# Mutating a nanobody against a Cloacimonadota protein

The target is the pyridoxamine 5'-phosphate oxidase N-terminal domain-containing protein from a Cloacimonadota bacterium.

Target sequence: MTRELKKEIWSYFKDTNIVYLATSANNKPAVRPVTLIFHQDRFFIATGNKDAKIKQIKINNNIEFCLSISDGKNGGYIRGFGQAIFNEDIPTKKEIMDVFEYIKHFWKEPDDPGYILLEIKLAEIEYMKIGKMFARREKI

Starting nanobody, numbered sequentially along the chain: EVQLVESGGGLVQAGGSLRLSCAASGSISRIFAQGWYRQAPGKQRVVVASILDTGEINYSNSVKGRFTISRDNAKNTVYLQMNSLKPEDTAVYYCWLALTARKTYWGQGTQVTVSS

The predicted pose of the binder on its target:
Amino acid sequence: MTRELKKEIWSYFKDTNIVYLATSANNKPAVRPVTLIFHQDRFFIATGNKDAKIKQIKINNNIEFCLSISDGKNGGYIRGFGQAIFNEDIPTKKEIMDVFEYIKHFWKEPDDPGYILLEIKLAEIEYMKIGKMFARREKI
Amino acid sequence: EVQLVESGGGLVQAGGSLRLSCAASGSISRIFAQGWYRQAPGKQRVVVASILDTGEINYSNSVKGRFTISRDNAKNTVYLQMNSLKPEDTAVYYCWLALTARKTYWGQGTQVTVSS
């Protein structure tokens, strides 16, 4: 993927994004909306330790997400493919909690056992540019 | 600017129920997250229940199974149904709302008193 194309695709990610996250465990797919955090070119999901997606990711950490994009008239999308990694580094969990204040309203401390921070390591992107009829698939 | 108004507090016997409401008004295009805190006398303000725009919910362990958070997006209102109330639930209950991941608006609070 060229530097210019990566810059274009990455420009669609805000501080937080509603994406649809697909997981798979025991040959059964599941999908749900999640908040995808974008911070310093890294992608995270803050979630509860008893959430069903955590059980699924522990079995199979391969994931896909889909971000819908639009200019108000026409649509497109970005599909990200990669792995969800449990980031257990307390300084990192604290930084994300401090930057994204809403997390403190769910879990009080960075070491709260209920607070899971997933880091999404992308390997591949599929990009349907707004108004186009076909998608591009690019390795990162 | 956003204003939050809690209602539904009061005095109730142990084992009883109350339903708190928090109506948001002002410049609201999209609510990112909402919830409830409480502050018992002499204690720090603590989380009771939180709900994210994706539908993810968290409850404190002390209220799980007894309290239910819900919302009506058409009215910009979040609710807390409190069942099986205990004297330990006596507190000022504060609603909160976030329009972004980085800023929280707070209500003034409503008193809940549970008598034994």
């Amino acid at each position: 993927m060229t530097r210019e194309l990566k810059k274009e695709i990455w420009s669609y990610f805000k501080d937080t994004n509603i994406v649809y996250l697909a997981t798979s465990a025991n040959n059964k797919p599941a999908v749900r909306p999640v908040t995808l955090i974008f911070h310093q070119d890294r992608f995270f999901i803050a979630t509860g330790n008893k959430d069903a997606k955590i059980k699924q990711i522990k079995i199979n950490n391969n994931i896909e997400f889909c971000l819908s994009i639009s200019d108000g008239k026409n649509g497109g999308y970005i599909r990200g493919f990669g792995q969800a990694i449990f980031n257990e580094d307390i300084p990192t969990k604290k930084e994300i909690m401090d930057v994204f204040e809403y997390i403190k309203h769910f879990w009080k401390e960075p070491d709260d056992p209920g607070y899971i921070l997933l880091e999404i390591k992308l390997a591949e992107i599929e990009y349907m540019k707004i108004g186009k009829m076909f998608a591009r698939r690019e390795k990162i | 600017e956003v204003q939050l108004v809690e209602s539904g507090g009061g005095l109730v016997q142990a084992g009883g129920s109350l339903r708190l409401s928090c109506a948001a008004s002002g410049s609201i295009s999209r609510i990112f997250a909402q919830g409830w805190y409480r502050q018992a006398p002499g204690k720090q303000r603590v989380v009771v229940a939180s709900i994210l725009d994706t539908g993810e919910i968290n409850y404190s362990n002390s209220v799980k199974g007894r309290f239910t958070i819900s919302r009506d997006n058409a009215k910009n209102t979040v609710y807390l149904q409190m069942n099986s109330l205990k004297p330990e639930d006596t507190a000022v209950y504060y609603c909160w709302l976030a329009l972004t991941a980085r800023k929280t608006y707070w209500g003034q609070g409503t008193q809940v008193t549970v008598s034994s």

All structures and outcomes here are computed predictions, untested by experiment.

## Round 1: Ser50→Met and Asn58→Glu

In the nanobody's CDR2, Ser50 hydrogen-bonds to the backbone of target His105, and Asn58 to that of target Phe106. Both also rest against Phe106. With methionine and glutamate in their places, computed binding goes down sharply, and the starting design stays.

The mutant cannot be placed reliably on the target, so its contacts are unknown. The longer side chains may disrupt both close polar contacts, but their effects cannot be separated.

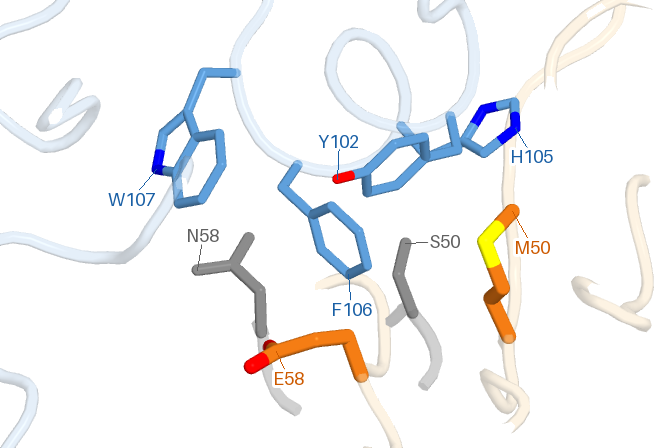
Ser50→Met and Asn58→Glu, with old side chains in gray, new ones in orange, and target Tyr102, His105, Phe106 and Trp107 in blue. Only one of the repeated predictions is pictured each time, with dashes for its possible hydrogen bonds; a bond that most other predictions lack is treated as absent in the text.

## Round 2: Ser50→Val

This time Ser50 changes alone, giving up the hydroxyl that bonds to the backbone of target His105. Predicted binding is greatly reduced, and serine stays.

Valine touches target His105 and Phe106 but cannot make the hydrogen bond. Nanobody Glu56 also loses its hold on target Thr47 and Gly48. Position 50 seems to need a small polar side chain.

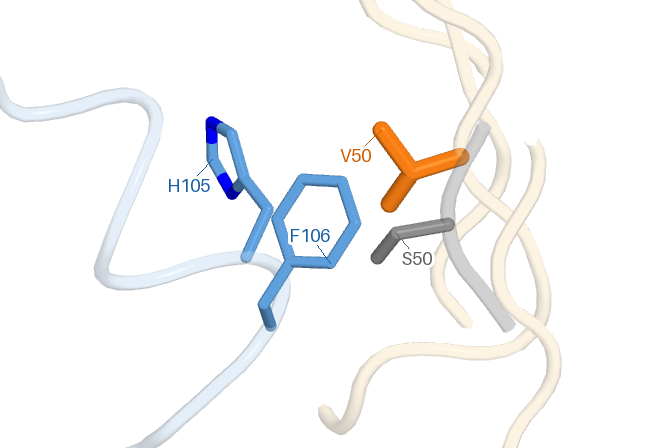
Ser50→Val beside target His105 and Phe106.

## Round 3: Trp96→Phe and Ala101→Arg

In CDR3, Trp96 lies against target His105. Ala101 touches target Phe100 and Tyr102, and its backbone hydrogen-bonds to those of Glu101 and Tyr102. The pair is predicted to destabilize the complex severely and is dropped.

No dependable binding geometry emerges. A smaller ring might support His105 less well, or arginine might fit poorly beside the target's aromatic residues.

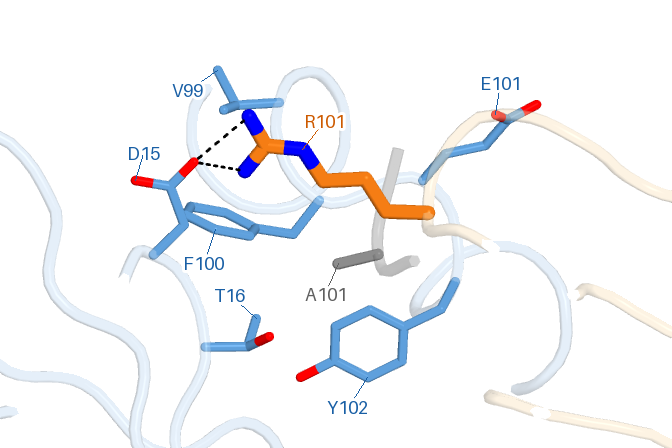
Ala101→Arg near target Asp15, Thr16, Phe100 and Tyr102.

## Round 4: Leu52→Ile and Asp53→Leu

Leu52 in CDR2 contacts target Tyr102 and Phe106, while its neighbor Asp53 only grazes target Ile18 and Thr35. Predicted binding is essentially unchanged, so neither mutation is kept.

Ile52 retains both aromatic partners, and Leu53 settles against target Ile18. That added hydrophobic contact brings no evident net benefit in this pair.

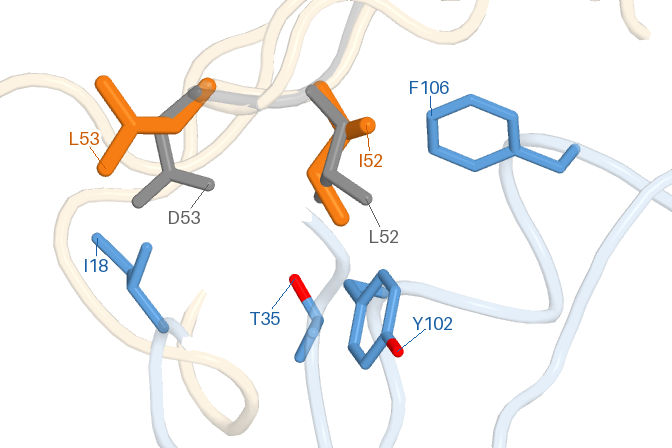
Leu52→Ile and Asp53→Leu with target Ile18, Thr35, Tyr102 and Phe106.

## Round 5: Glu56→Tyr and Thr100→Asn

Glu56 in CDR2 hydrogen-bonds to target Thr47 and the Gly48 backbone and forms a salt bridge with Lys53, but sits near the negative charge of Asp51. Thr100 in CDR3 has no lasting target contact. Computed binding goes up, and this becomes the best design so far.

Tyr56 keeps the bond to target Gly48, adds one to Asp51, and lies against Asp51, Phe106 and Trp107. Asn100 finds no steady partner. Trading charge repulsion for a hydrogen bond and aromatic packing plausibly explains the gain, although the tyrosine is not tested alone.

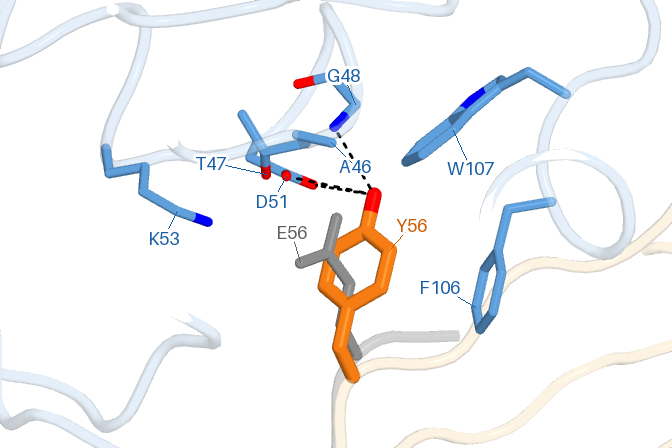
Glu56→Tyr among target Gly48, Asp51, Lys53, Phe106 and Trp107.

## Round 6: Ser50→Val and Asp53→Trp

In the best design so far, CDR2's Ser50 still bonds to the backbone of target His105, and Asp53 rests on target Ile18. The double mutant is far inferior by the score and is set aside.

Trp53 spreads over target Thr16, Asn17 and Ile18 and hydrogen-bonds to Thr35. However, Val50 again lacks the backbone bond, and nanobody Tyr56 loses target Trp107. Given round 2, valine could account for the decline, leaving the tryptophan's own effect uncertain.

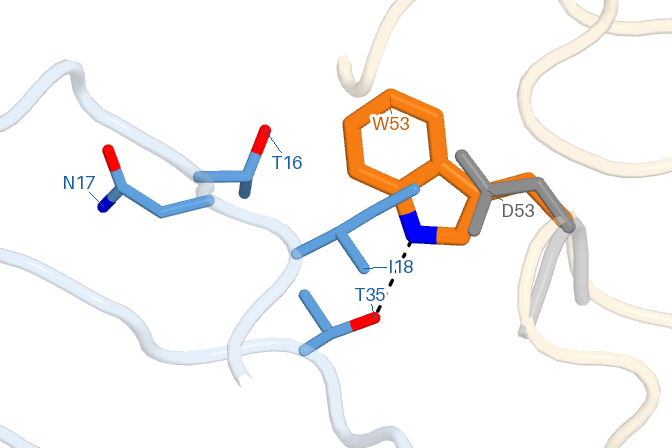
Asp53→Trp beside target Thr16, Asn17, Ile18 and Thr35.

## Round 7: Leu52→Phe

Leu52, the CDR2 residue that meets target Tyr102 and Phe106, becomes aromatic itself. This mutation is expected to hurt binding badly, so leucine remains.

The prediction yields no trustworthy arrangement of the two proteins. Since isoleucine is tolerated in round 4, the space may suit an aliphatic side chain of that size and be too tight for a ring.

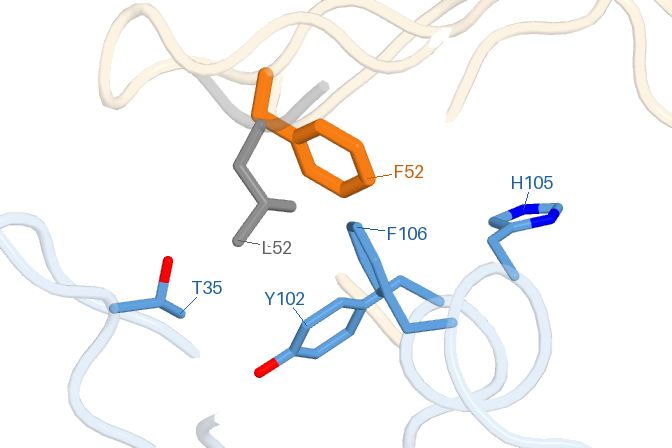
Leu52→Phe with target Thr35, Tyr102, His105 and Phe106.

## Round 8: Asn58→Gly and Ala101→Trp

Asn58 in CDR2 touches target Phe106 and bonds to its backbone. Ala101 in CDR3 offers only a methyl side chain to target Phe100 and Tyr102. Predicted binding is improved, and both mutations are carried forward.

Trp101 preserves the backbone bonds to target Glu101 and Tyr102 while covering Asp15, Thr16, Phe100 and Tyr102. Gly58 hardly reaches the target, and nanobody Arg102 loses its salt bridge to target Asp15. The broad indole ring may outweigh such losses, though glycine could also contribute.

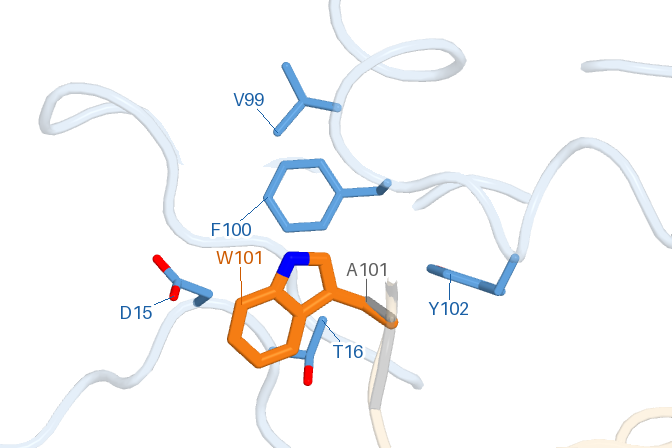
Ala101→Trp among target Asp15, Thr16, Val99, Phe100 and Tyr102.

## Round 9: Ala98→Met

Ala98 in CDR3 makes no consistent contact with the target. Methionine here is predicted to stabilize the complex and joins the best design so far.

Met98 reaches target Glu101 and Tyr102, and the nanobody's framework Trp106 regains a contact with target His105 that was lost in round 8. The long, flexible side chain probably fills space that alanine leaves empty.

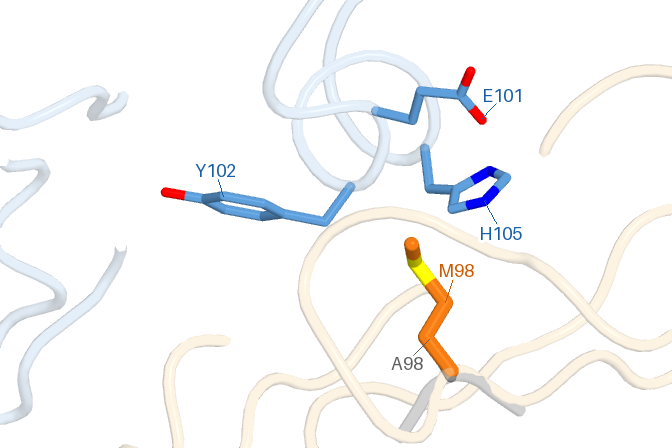
Ala98→Met near target Glu101, Tyr102 and His105.

## Round 10: Asp53→Leu and Met98→Trp

Asp53 in CDR2 touches target Ile18, and the new Met98 in CDR3 touches target Glu101 and Tyr102. Replacing both sends computed binding steeply down, and the pair is discarded.

Leu53 keeps the Ile18 contact, while Trp98 meets target Thr16 and Tyr102. Nanobody Phe32 loses target Tyr102, and Tyr56 loses its bond to target Asp51. Because Leu53 is tolerated in round 4, crowding by tryptophan is the likelier cause.

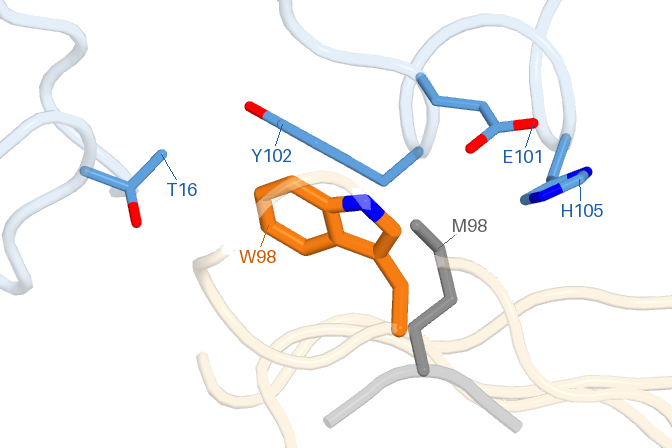
Met98→Trp with target Thr16, Glu101, Tyr102 and His105.

## Round 11: Trp96→Gln

Trp96 in CDR3 sets its large ring against target His105. With glutamine, predicted binding is much reduced, and tryptophan is retained.

Gln96 hydrogen-bonds to His105, but nanobody Tyr37 no longer leans on that histidine, and Ser50 bonds to its side chain instead of its backbone. Polar contacts appear to be a poor substitute for an aromatic enclosure here.

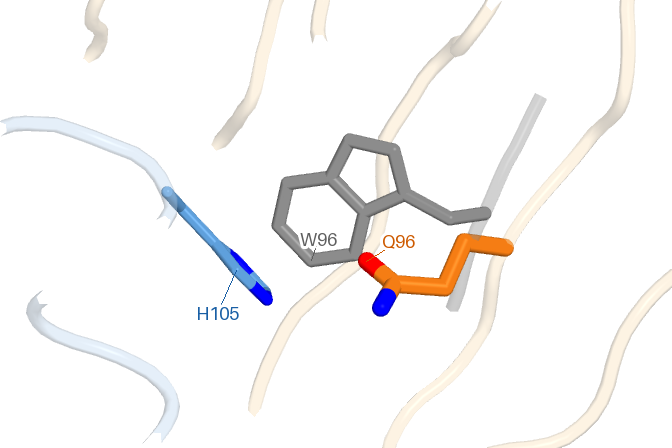
Trp96→Gln beside target His105.

## Round 12: Ser50→Glu and Tyr56→Lys

Two CDR2 residues take on charges: Ser50, next to target His105 and Phe106, and Tyr56, which engages target Gly48, Asp51, Phe106 and Trp107. By the score, the result is far inferior to the best design so far and is not kept.

The modelled complex is too uncertain to read contacts from. Glutamate may be too large and charged for the serine's site, and lysine has no ring to replace the tyrosine's.

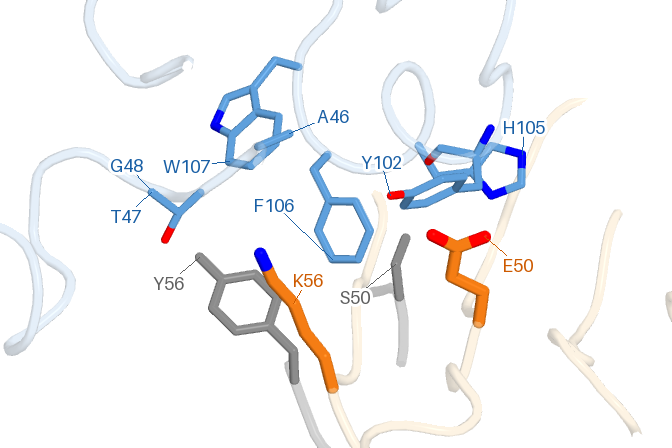
Ser50→Glu and Tyr56→Lys near target Gly48, His105, Phe106 and Trp107.

## Round 13: Gly58→Thr

Gly58 in CDR2 only brushes target Phe106. Threonine leaves computed binding about level, so glycine stays.

Thr58 makes fuller contact with Phe106. Nanobody Arg102 gains a salt bridge to target Glu101, while Met98 loses touch with that glutamate. These shifts may cancel, or may simply matter little.

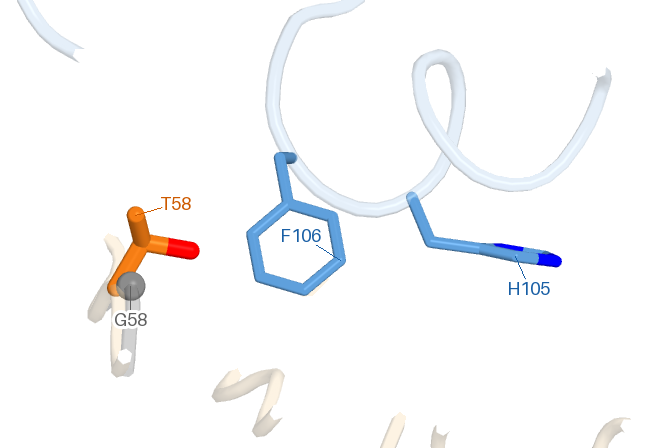
Gly58→Thr beside target His105 and Phe106.

## Round 14: Phe32→Val and Met98→Val

Phe32 in CDR1 lies against target Thr16 and Tyr102, and Met98 in CDR3 against target Glu101 and Tyr102. Shortening both is predicted to destabilize the complex greatly, and neither valine is adopted.

Each valine reaches only Tyr102. Nanobody Arg30 gains hydrogen bonds to target Thr16, but Tyr56 loses those to target Gly48 and Asp51. The smaller side chains may let the nanobody shift, disturbing CDR2.

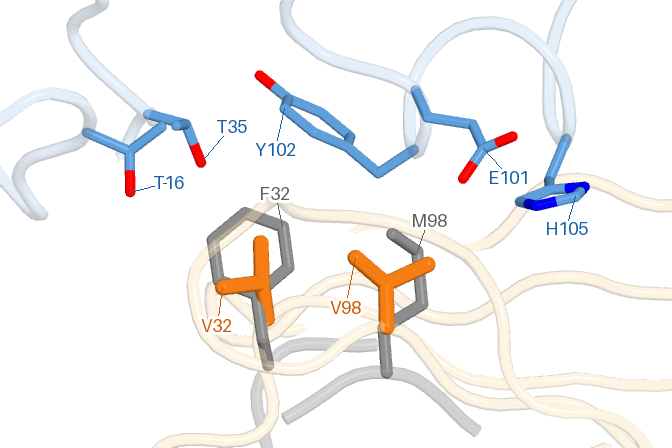
Phe32→Val and Met98→Val with target Thr16, Thr35, Glu101 and Tyr102.

## Round 15: Tyr56→Asp

Tyr56 in CDR2 combines hydrogen bonds to target Gly48 and Asp51 with aromatic contacts to Phe106 and Trp107. Aspartate is expected to hurt binding, and tyrosine stays.

Asp56 retains only a faint contact with Phe106. It is probably too short to span the site, and it returns a negative charge to the neighborhood of target Asp51. This single mutation supports the value of tyrosine here.

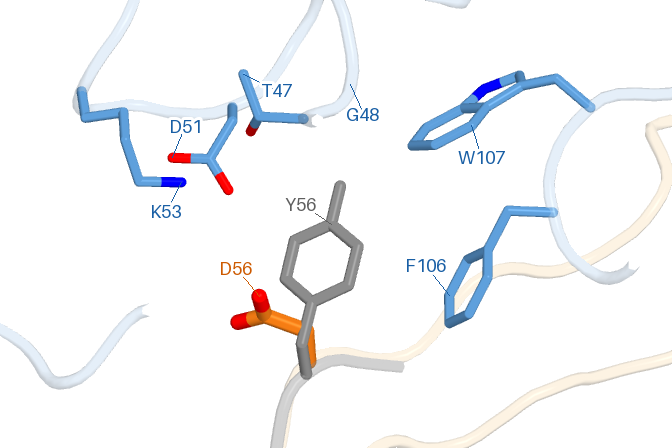
Tyr56→Asp among target Gly48, Asp51, Lys53, Phe106 and Trp107.

## Round 16: Phe32→Tyr and Trp96→Phe

Both mutations exchange one aromatic residue for another. Phe32 in CDR1 touches target Thr16 and Tyr102, and Trp96 in CDR3 touches target His105. Computed binding goes down, and the pair is dropped.

Phe96 still meets His105, but Tyr32 only skims Thr16, and nanobody Trp101 no longer rests against target Tyr102. The added hydroxyl may fit poorly, though the smaller ring at position 96 could share responsibility.

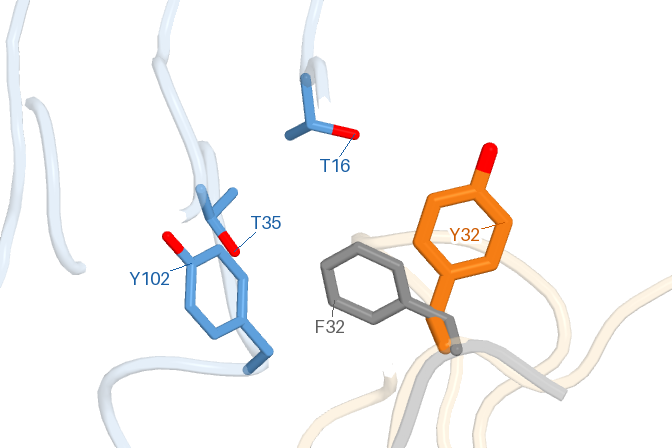
Phe32→Tyr near target Thr16, Thr35 and Tyr102.

## Round 17: Arg102→Ile

The nanobody's Arg102, in CDR3, has only marginal contact with target Glu101. Predicted binding is about the same with isoleucine, so arginine remains.

Ile102 lightly touches target Val99 and Glu101, and nanobody Met98 loses its Glu101 contact. That such different side chains fare alike suggests a peripheral position.

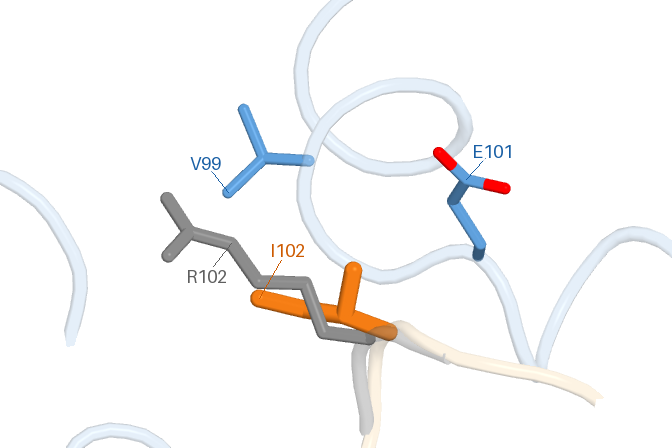
Arg102→Ile beside target Val99 and Glu101.

## The final design

The best design overall comes from round 9 and carries Glu56→Tyr, Asn58→Gly, Ala98→Met, Thr100→Asn and Ala101→Trp. It is far superior to the starting nanobody by the score, and its interface is predicted with confidence.

Final sequence: EVQLVESGGGLVQAGGSLRLSCAASGSISRIFAQGWYRQAPGKQRVVVASILDTGYIGYSNSVKGRFTISRDNAKNTVYLQMNSLKPEDTAVYYCWLMLNWRKTYWGQGTQVTVSS

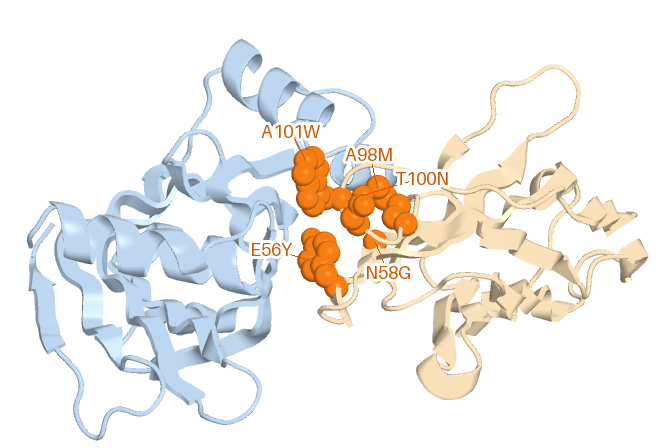
The whole final complex, with the target in pale blue, the nanobody in pale orange and the side chains that differ from the start as orange spheres.

## What this target wants from a binder

The predictions favor a binder that closely surrounds target Tyr102, His105 and Phe106. Nanobody Tyr37, Trp96, Thr104 and Trp106 enclose the histidine, while a small Ser50 bonds to its backbone. A medium aliphatic residue at position 52 meets the target's tyrosine and phenylalanine, and nanobody Phe32 and a flexible Met98 add to the packing around that tyrosine.

Around this core, the favored designs carry large aromatic residues. Nanobody Tyr56 joins hydrogen bonds at target Gly48 and Asp51 to packing against Phe106 and Trp107. Nanobody Trp101 covers the target's Asp15, Thr16, Val99 and Phe100 while keeping its backbone bonds. Binder positions 58 and 102 appear more permissive.

The predictions argue against replacing Ser50, putting a ring at position 52, placing a charge at 56 or shrinking Trp96. Paired mutations also suggest caution about changing Phe32 or making position 98 bulkier or shorter. New contacts are not expected to help when they cost the binder its fit around target His105 or its hydrogen bonds from Tyr56.